The binder, an antibody Fv, covers a patch of a glutaminyl-tRNA synthetase made mostly of β-strands, with loops at its edges. The patch mixes small, hydrophobic and charged residues. All structures here are models, and all effects on binding are estimates untested by experiment.

Target sequence: MHVVEASCGQCQFKMKDKKGCDLAVRLDGKAYFVDGTDIDDHGDAHSSAGFCNAIRKAEVTGKIKEGKFVATSFKLLPDAKK

Starting design: VH: EVQLVQSGPELKKPGASVKVSCKASGYDFTKYYMNWVRQAPGQGLEWMGWIYTGDGDPTYADDFKGRFVFSLDTSVSTAYLQISSLKAEDTAVYYCERLPGTDNWGQGTLVTVSS VL: DIQVTQSPSSLSASVGDRVTITCITSTDKIAFYNWYQQKPGKVPKLLISGVSYLQPGVPSRFSGSGSGTDFTLTISSLQPEDVATYYCLQINDDSPTFGQGTKVEIK

Predicted complex (target, then binder):
């Protein structure tokens, strides 16, 4: 199990490979788009705590395959308050 | 709506082969693991292995390395389980399940191996 | 492969009883747990994912908890329709593992 940063790859991690708002994680300083779950499975992306507006923490299991993080589990952690 | 529809029941003799299909719909087939689970009559659920549909890379549980082969046909969003050299102990229901995290099971395929 | 021990293997309880089923991993790899219900002659049904996340449509009497190596499914008030076999599934980076199952019956 890994604790990672999770957010919109395009919006928050500046990933330029494709347009849109797709779920990504930052693991060991490198960002990867995610397979095995969708950004919309984790609440409203446009809310103040949503992935378009925040970098969240998540507990994940999975592997890197062909430049993507292929999740076997993905659990969004509670949003840390300021 | 996500659906996994498996092929029908099979009656086979020892030494034969069988190929079970699992056709997916309602999601991007190439972005998830397809899990294979065996349940012998009166027994518990047993993880056989899984295949990542994005690259076709299978992983087998130790007891299922050998006669069991997972494959895909992405053009028809279908995963396959092939069992060769069937034995009576292979009599079971075989399930496919999409992982992770949601309630997406195939209806199961009964394979009966009997002389 | 990771070992998962599920207990008890069977139990018999009265309607209204609190029922607890436990899965213990023998590894220091921390993983996620799913809980499944299988009624006789039916396909398995996911009740809880990610240790404690209750699936849509699952009654609130079901709950999941745990940390470290010990993980628990609780039925706060057993109902006749809860007669089933329950399985935990441990999920990690490499491979999942099922517990042996717990058959729940009404006295």
């Amino acid at each position: 199990m890994h604790v990672v940063e999770a957010s919109c790859g395009q919006c928050q991690f500046k990933m330029k490979d494709k347009k849109g708002c797709d779920l990504a994680v930052r693991l060991d300083g490198k960002a990867y788009f995610v397979d095995g779950t969708d950004i919309d499975d984790h609440g409203d992306a446009h809310s103040s705590a949503g992935f378009c507006n925040a970098i969240r923490k998540a507990e994940v299991t999975g592997k890197i395959k062909e430049g993507k993080f292929v999740a076997t589990s993905f659990k969004l952690l509670p949003d840390a308050k300021k | 709506e996500v659906q996994l529809v498996q092929s029908g029941p099979e009656l086979k003799k020892p030494g034969a082969s069988v190929k079970v299909s699992c056709k997916a719909s309602g999601y991007d087939f190439t972005k998830y693991y397809m899990n294979w689970v065996r349940q012998a009559p009166g027994q518990g659920l047993e993880w056989m292995g899984w295949i990542y549909t994005g690259d076709g890379d299978p992983t087998y549980a130790d007891d299922f390395k050998g006669r069991f082969v997972f494959s895909l046909d992405t053009s028809v969003s279908t995963a396959y389980l092939q069992i060769s050299s069937l034995k009576a102990e292979d009599t079971a229901v075989y399930y496919c399940e999409r992982l992770p995290g949601t309630d997406n099971w195939g209806q199961g395929t009964l394979v009966t191996v009997s002389s | 492969d990771i070992q998962v021990t599920q207990s008890p293997s069977s139990l018999s309880a009265s309607v209204g009883d609190r029922v607890t089923i436990t899965c213990i991993t023998s590894t220091d790899k921390i993983a996620f747990y799913n809980w499944y219900q299988q009624k006789p002659g039916k396909v398995p049904k996911l009740l809880i994912s990610g240790v404690s996340y209750l699936q849509p449509g699952v009654p609130s009497r079901f709950s999941g908890s745990g940390s470290g190596t010990d993980f628990t499914l609780t039925i706060s008030s057993l109902q006749p329709e809860d007669v089933a076999t329950y399985y935990c599934l441990q999920i990690n980076d490499d491979s999942p593992t099922f517990g042996q199952g717990t058959k729940v019956e009404i006295k």

H: and L: mark the binder's heavy and light chains, and unprefixed residues belong to the target. Numbering is sequential along each chain. The starting design is the first running best.

## Round 1: two tyrosines

H:Tyr32 rests on Gly36, while H:Tyr52 hydrogen-bonds to Asp35 and lies against Lys65 and Val70. What happens with H:Tyr32→Phe and H:Tyr52→Ala?

Predicted binding falls sharply, and the model finds no reliable pose. Losing both hydroxyls and the ring over Val70 probably leaves this side poorly anchored.

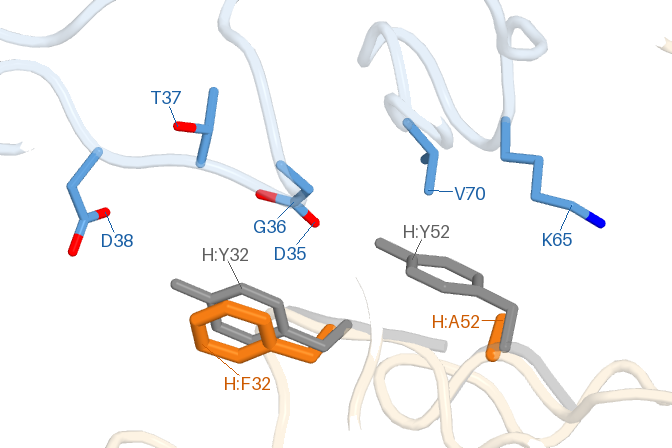
H:Tyr32→Phe and H:Tyr52→Ala are overlaid on the earlier pose near Asp35, Gly36 and Val70, with old side chains gray, new ones orange and target residues blue. Throughout, dashed lines are the polar contacts of just the one model drawn; the text goes by what most predictions agree on, which may be fewer bonds.

## Round 2: beside the target's N-terminus

L:Ile30 touches Met1. L:Asp93 contacts Thr61 and hydrogen-bonds to His2 and the Gly62 backbone. Would L:Ile30→Ser with L:Asp93→Tyr hurt the binder's grip?

Yes, badly, the model predicts. The pose is uncertain, but serine offers Met1 little hydrophobic surface, and tyrosine may crowd the strand.

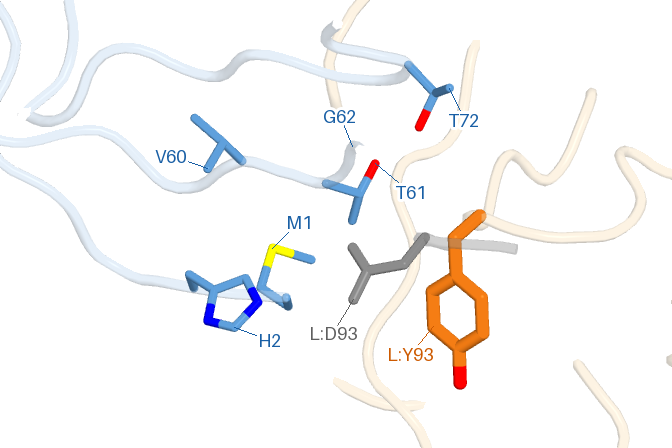
L:Asp93→Tyr is shown with His2, Thr61 and Gly62.

## Round 3: larger side chains

H:Gly54 grazes Glu66, and L:Phe32 nestles among Met1, Glu59, Val60, Thr61, Ser73 and Lys75. Is binding up, down or flat after H:Gly54→Leu and L:Phe32→Trp?

Down, by prediction, with no dependable pose. Tryptophan may overfill the site, or the heavy-chain loop may need glycine's flexibility.

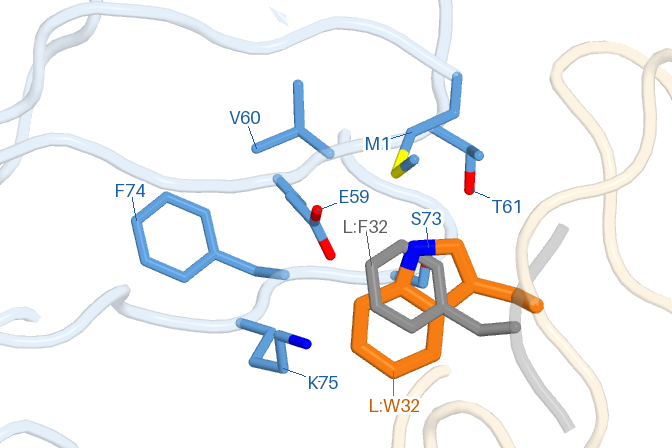
L:Phe32→Trp is shown with Met1, Glu59, Thr61 and Lys75.

## Round 4: polar replacements

H:Tyr32 covers Gly36, and H:Tyr33 covers Val70 and Thr72. Does a variant with H:Tyr32→Lys and H:Tyr33→Asn bind more tightly than the running best?

No, it is predicted to bind far less tightly and has no trustworthy pose. Neither replacement offers a flat ring, which probably suits this surface.

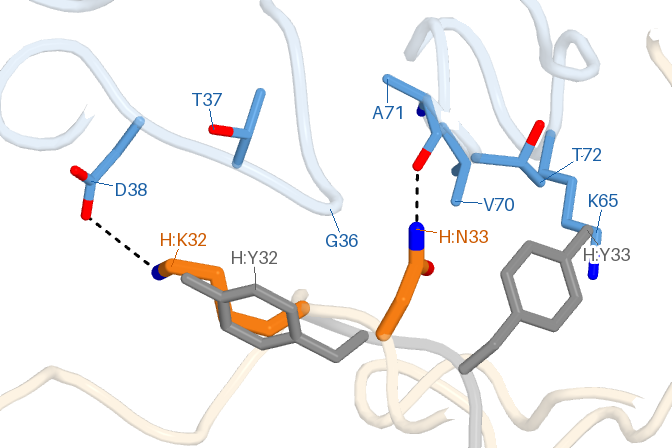
H:Tyr32→Lys and H:Tyr33→Asn are shown with Gly36, Val70 and Thr72.

## Round 5: Met1 and Lys75

L:Ile30 leans on Met1, and L:Ser52 just reaches Lys75. True or false: L:Ile30→Pro with L:Ser52→Asp costs binding?

False: predicted binding improves, and this becomes the running best. Proline keeps the Met1 contact, aspartate forms a salt bridge with Lys75, and the L:Gly50 backbone gains a hydrogen bond to that lysine. Charge pairing or a stiffer loop could explain the gain.

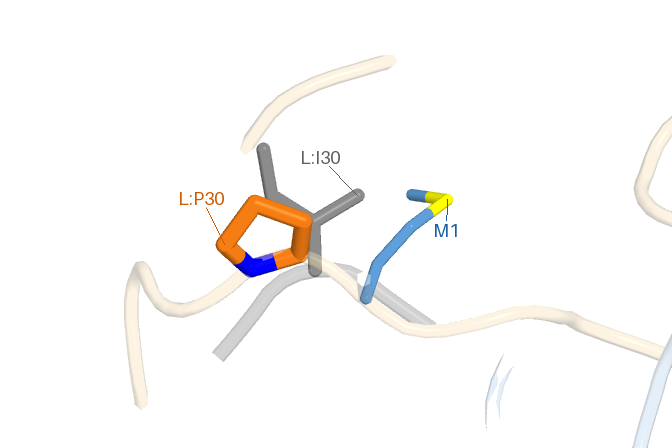
L:Ile30→Pro is shown with Met1.

## Round 6: the first loop of each chain

H:Lys31 contacts Asp35 and shares a backbone hydrogen bond with Gly36. H:Tyr32 rests on Gly36, and L:Phe32 sits between Met1 and Lys75. What follows H:Lys31→Met, H:Tyr32→Trp and L:Phe32→Val?

Computed binding decreases. Methionine keeps the Asp35 and Gly36 contacts, and tryptophan adds Thr37, but valine only brushes Met1, Thr61 and Ser73. The underfilled site is the likeliest cause.

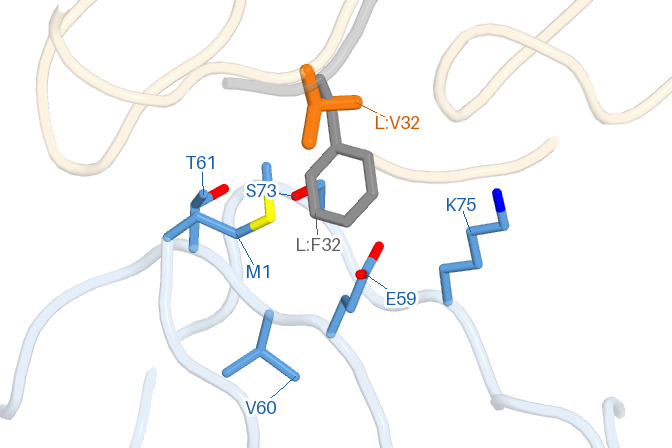
L:Phe32→Val is shown with Met1, Thr61 and Ser73.

## Round 7: around Thr72

H:Tyr33 lies on Val70 and Thr72, and H:Pro100 on Gly36, Ala71, Thr72 and Ser73. Would H:Tyr33→Trp with H:Pro100→Ile weaken the hold?

No, it is predicted to strengthen it, and both mutations are kept. Tryptophan adds a hydrogen bond to the Ala71 backbone, and isoleucine trades Gly36 for Thr37. H:Tyr32 and H:Arg98 now engage Asp41. Better heavy-chain seating seems to outweigh the loss of L:Asp93's hydrogen bonds and the salt bridge from L:Asp94 to Lys63.

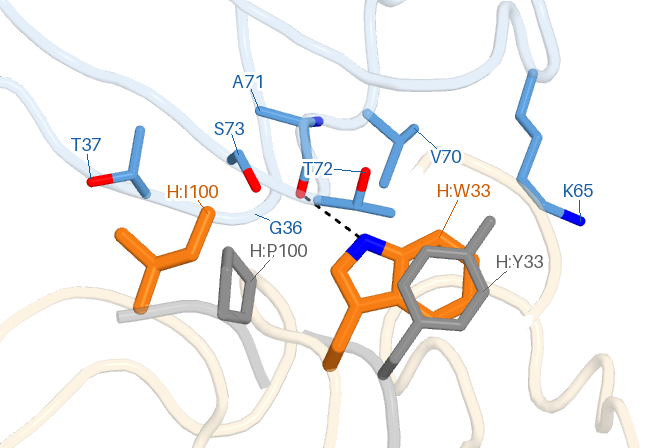
H:Tyr33→Trp and H:Pro100→Ile are shown with Thr37, Val70, Ala71 and Thr72.

## Round 8: aliphatic replacements

H:Tyr32 contacts Gly36 and Thr37 and hydrogen-bonds to Asp41, while L:Ile91 skims Thr72 and Ser73. Where does binding go after H:Tyr32→Leu and L:Ile91→Met?

Far down in the prediction, with no reliable pose. Leucine cannot hydrogen-bond to Asp41, a plausible cause, though methionine may contribute.

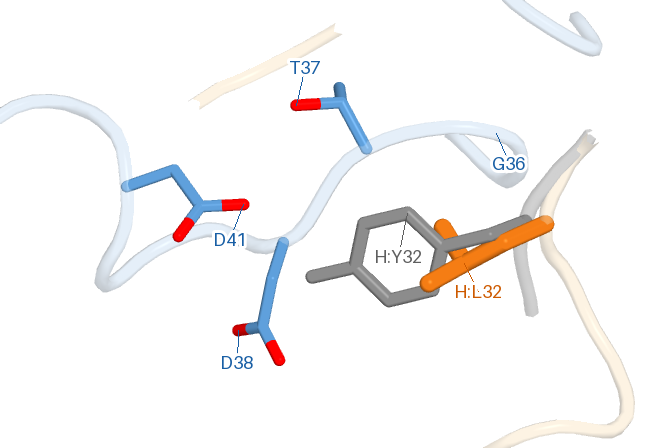
H:Tyr32→Leu is shown with Gly36, Thr37 and Asp41.

## Round 9: light-chain loops

L:Ala31 grazes Met1, L:Ile91 grazes Thr72 and Ser73, and the L:Asn92 backbone hydrogen-bonds to Thr72. Do L:Ala31→Tyr, L:Ile91→Leu and L:Asn92→Tyr tighten binding?

No, modelled binding is weaker. L:Tyr31 meets Met1, but L:Pro30 and L:Phe32 lose it. L:Leu91 only skims Ser73, and L:Tyr92 has no steady contact. Although L:Asp94 regains Lys63, the added bulk may displace both loops.

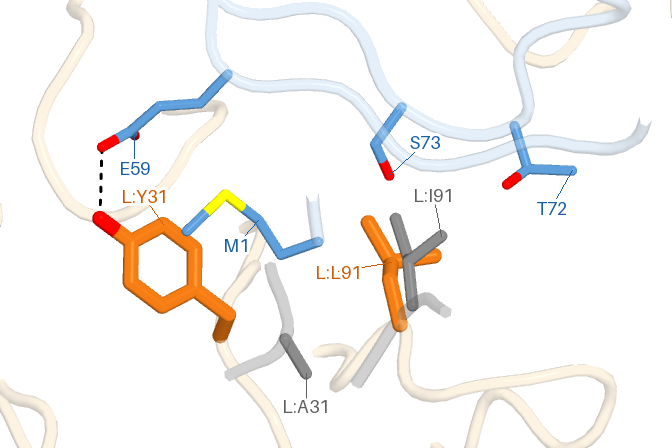
L:Ala31→Tyr and L:Ile91→Leu are shown with Met1, Thr72 and Ser73.

## Round 10: across both chains

H:Lys31 contacts Asp35 and Gly36, H:Gly101 barely reaches Asp41, L:Phe32 occupies its site by Met1, and L:Asp93 touches Gly62. True or false: H:Lys31→Arg, H:Gly101→Phe, L:Phe32→Leu and L:Asp93→Ile together cost binding?

True, and the predicted loss is large. Arginine pairs with Asp35 and Asp38, H:Phe101 spreads from Gly36 to Phe74, and isoleucine meets Lys63. However, leucine retains only Ser73 and Lys75, and H:Tyr32 moves from Asp41 to Asp38. The new contacts may come at the expense of better ones.

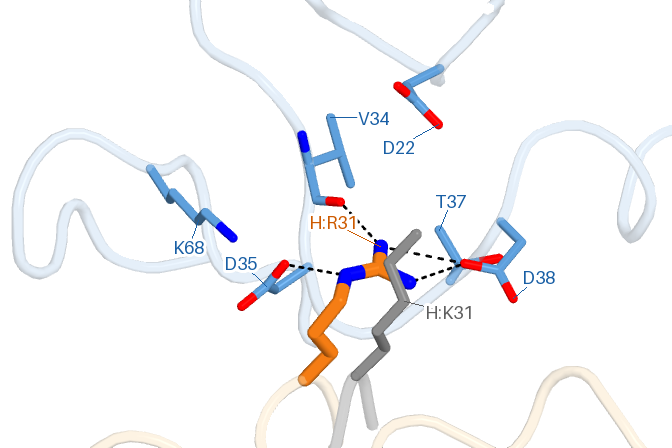
H:Lys31→Arg is shown with Val34, Asp35 and Asp38.

## Round 11: a polar ring

L:Phe32 spans the site from Met1 to Lys75, and the L:Gly50 backbone hydrogen-bonds to Lys75. What do L:Phe32→His and L:Gly50→Ala do?

Predicted binding stays about level, so the running best stands. Histidine loses Val60 and Thr61 but hydrogen-bonds to Glu59 and Ser73, while alanine rests against Lys75. The histidine's bonds may offset the lost packing and the heavy chain's lost links to Asp41.

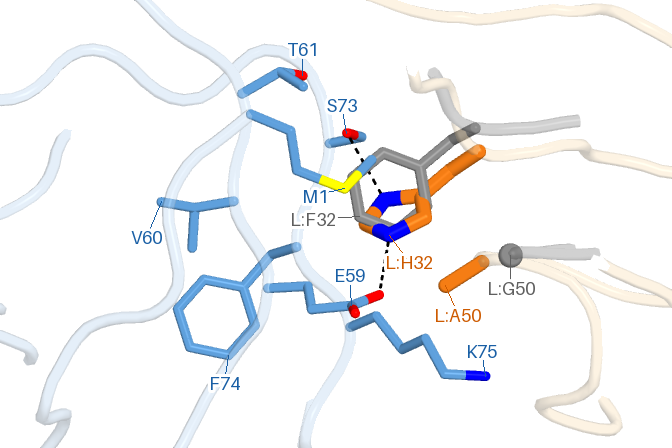
L:Phe32→His and L:Gly50→Ala are shown with Glu59, Ser73 and Lys75.

## Round 12: at and behind the interface

H:Trp33 covers Val70 and Thr72 and bonds to the Ala71 backbone. H:Thr53, L:Tyr33 and L:Pro96 have no steady target contact. Would H:Trp33→Phe, H:Thr53→Ala, L:Tyr33→Lys and L:Pro96→Ala hurt binding?

No, predicted binding improves, and all four carry forward. Phenylalanine keeps Val70 and Thr72 without the hydrogen bond, the other new residues stay off the target, and L:Phe32 gains Phe74. The contacts do little to explain this gain.

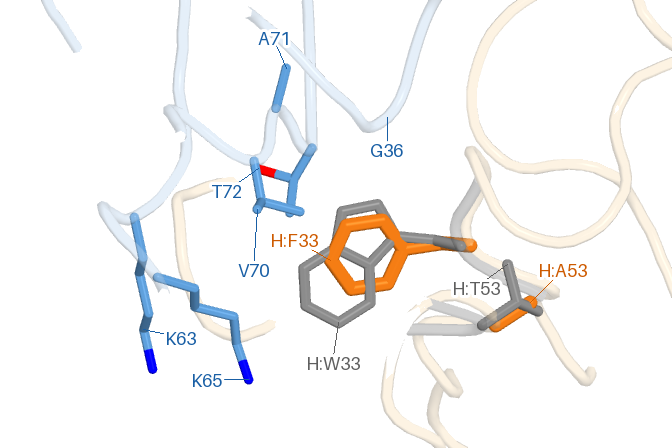
H:Trp33→Phe and H:Thr53→Ala are shown with Val70, Ala71 and Thr72.

## Round 13: changing the charge

H:Thr102 and H:Asp103 make no lasting target contact, and L:Asp93 touches Gly62. Is binding up, down or flat with H:Thr102→Lys, H:Asp103→Asn and L:Asp93→Ala?

Up, in the model, giving a new running best. Lysine grazes Asp40, asparagine stays clear, alanine contacts Gly62 and Lys63, and L:Asp94 recovers its salt bridge with Lys63. A small residue may let that loop settle, and a more positive heavy-chain loop may suit Asp40 and Asp41.

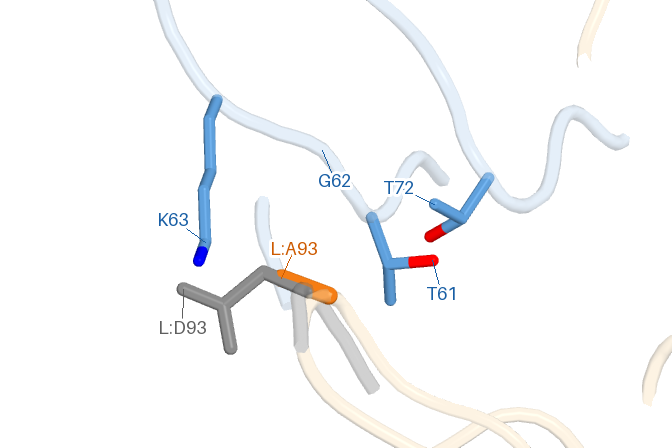
L:Asp93→Ala is shown with Gly62 and Lys63.

## Round 14: Asp35 and Thr72

H:Lys31 contacts Asp35 and Gly36, and H:Leu99 rests on Thr72. Do H:Lys31→Arg and H:Leu99→Phe give tighter binding?

No, predicted binding is much weaker. Arginine again pairs with Asp35 and Asp38, but phenylalanine only brushes Thr72 and Ser73. H:Arg98 loses Asp41 and H:Ile100 loses Thr37, suggesting a displaced loop. Arginine, present in both this round and round 10, may also be responsible.

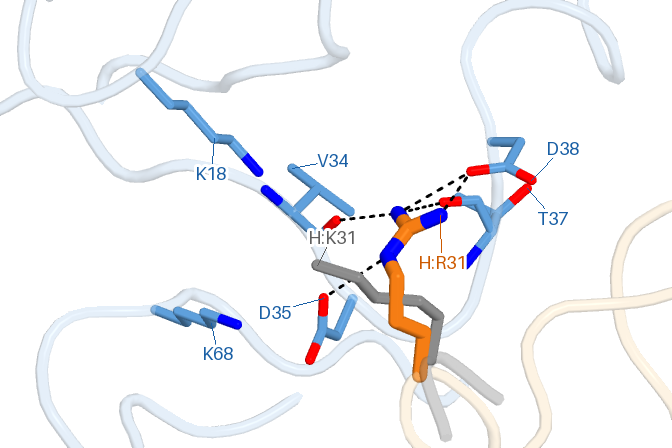
H:Lys31→Arg is shown with Asp35, Thr37 and Asp38.

## Round 15: charges at the rim

H:Lys102 grazes Asp40, L:Asp52 pairs with Lys75, and L:Asp94 pairs with Lys63. True or false: H:Lys102→Asn, L:Asp52→Tyr and L:Asp94→Tyr cost binding?

False: predicted binding is roughly unchanged, and the running best stays. H:Asn102 and L:Tyr52 make no steady contact, but L:Tyr94 lies against Lys63 and L:Tyr53 gains Pro78. These salt bridges appear replaceable, perhaps because water competes for exposed charges.

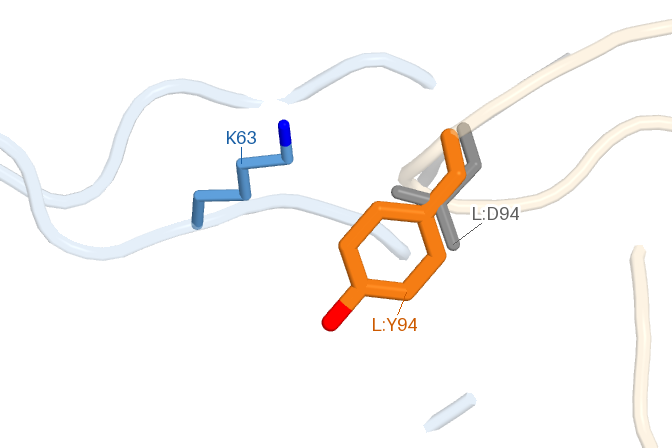
L:Asp94→Tyr is shown with Lys63.

## Round 16: serine and arginine

H:Tyr52 contacts Asp35, Lys65 and Val70, and H:Ile100 sits among Gly36, Thr37, Ala71, Thr72 and Ser73. What happens with H:Tyr52→Ser and H:Ile100→Arg?

Predicted binding drops steeply, and no convincing pose emerges. Serine is probably too short to replace the ring, and arginine would put a bulky charge into an uncharged site.

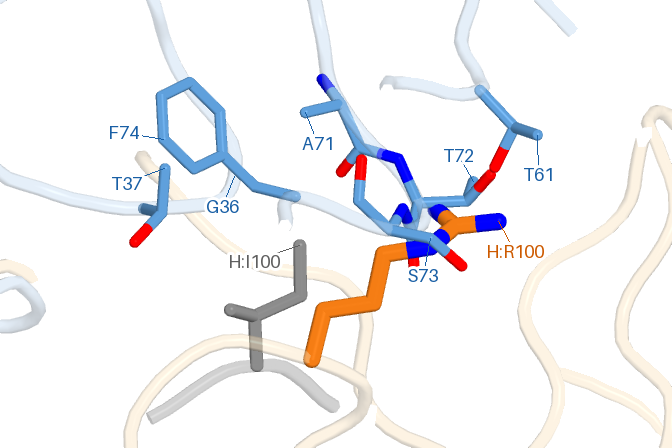
H:Ile100→Arg is overlaid on the earlier pose beside Thr37, Ala71, Thr72 and Ser73.

## Round 17: over Val70

H:Phe33 covers Val70 and Thr72, and H:Tyr52 hydrogen-bonds to Asp35 while touching Lys65 and Val70. Would H:Phe33→Leu with H:Tyr52→Lys loosen the grip?

Yes, by prediction. Lysine forms a salt bridge with Asp35 and keeps Val70 but loses Lys65, while leucine only skims the surface. The charge pair apparently cannot repay the lost aromatic packing.

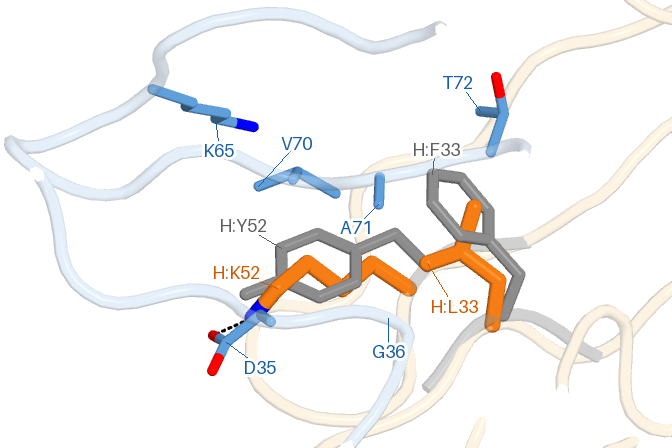
H:Phe33→Leu and H:Tyr52→Lys are shown with Asp35, Val70 and Thr72.

## Round 18: Asp41 and Lys65

H:Tyr32 rests on Gly36 and Thr37 and hydrogen-bonds to Asp41 and the Asp38 backbone. H:Asp55 pairs with Lys65. Which way does binding move with H:Tyr32→Leu and H:Asp55→Trp?

Sharply down, the model predicts. Leucine keeps the packing but loses the hydrogen bonds. Tryptophan lies against Lys65 and Glu66 with no salt bridge, and H:Tyr52 loses Lys65. Either loss of polar contacts could be responsible.

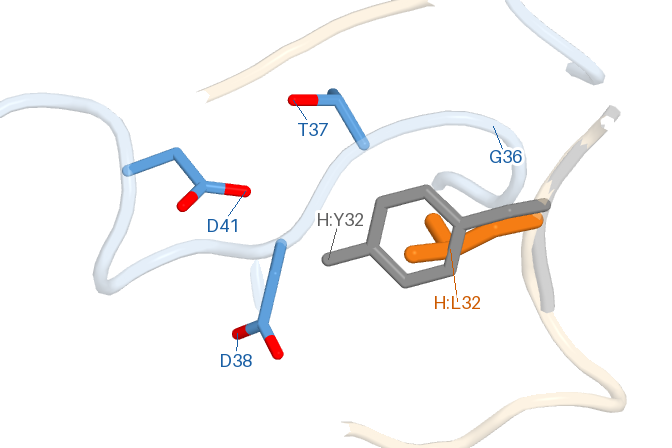
H:Tyr32→Leu is shown with Gly36, Thr37, Asp38 and Asp41.

## What this target wants

The overall best comes from round 13 and carries the mutations of rounds 5, 7, 12 and 13. It is predicted to bind far better than the start, with a confidently modelled interface.

Final design: VH: EVQLVQSGPELKKPGASVKVSCKASGYDFTKYFMNWVRQAPGQGLEWMGWIYAGDGDPTYADDFKGRFVFSLDTSVSTAYLQISSLKAEDTAVYYCERLIGKNNWGQGTLVTVSS VL: DIQVTQSPSSLSASVGDRVTITCITSTDKPAFKNWYQQKPGKVPKLLISGVDYLQPGVPSRFSGSGSGTDFTLTISSLQPEDVATYYCLQINADSATFGQGTKVEIK

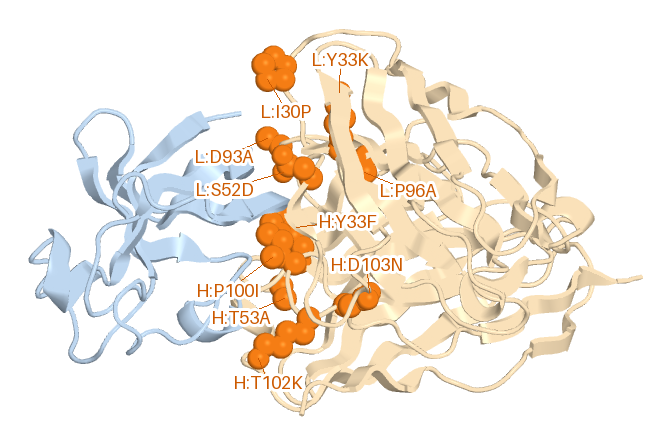
The final complex shows the target in pale blue, the binder in pale orange and side chains that differ from the start as orange spheres.

Because mutations always came in groups, each position's role is an inference. The predictions favor tyrosine at H:32, reaching Asp41, and at H:52, linking Asp35 to Val70, since every variant replacing either fares worse. They favor an aromatic ring at H:33 over Val70 and Thr72, with hydrophobic H:Leu99 and H:Ile100 alongside. L:32 suits a medium-sized ring, either phenylalanine or a hydrogen-bonding histidine, with proline at L:30 against Met1 and alanine at L:93 against Gly62.

Around this core, the favored design pairs H:Arg98 with Asp41, H:Asp55 and H:Asp57 with Lys65, L:Asp52 with Lys75 and L:Asp94 with Lys63, though the light-chain pairs look negotiable. The predictions discourage trading the core rings for aliphatic or small polar side chains, crowding H:99, H:101 or L:92 with aromatics, and placing arginine at H:31 or H:100. In these models, extra salt bridges do not make up for a disturbed fit on the strands.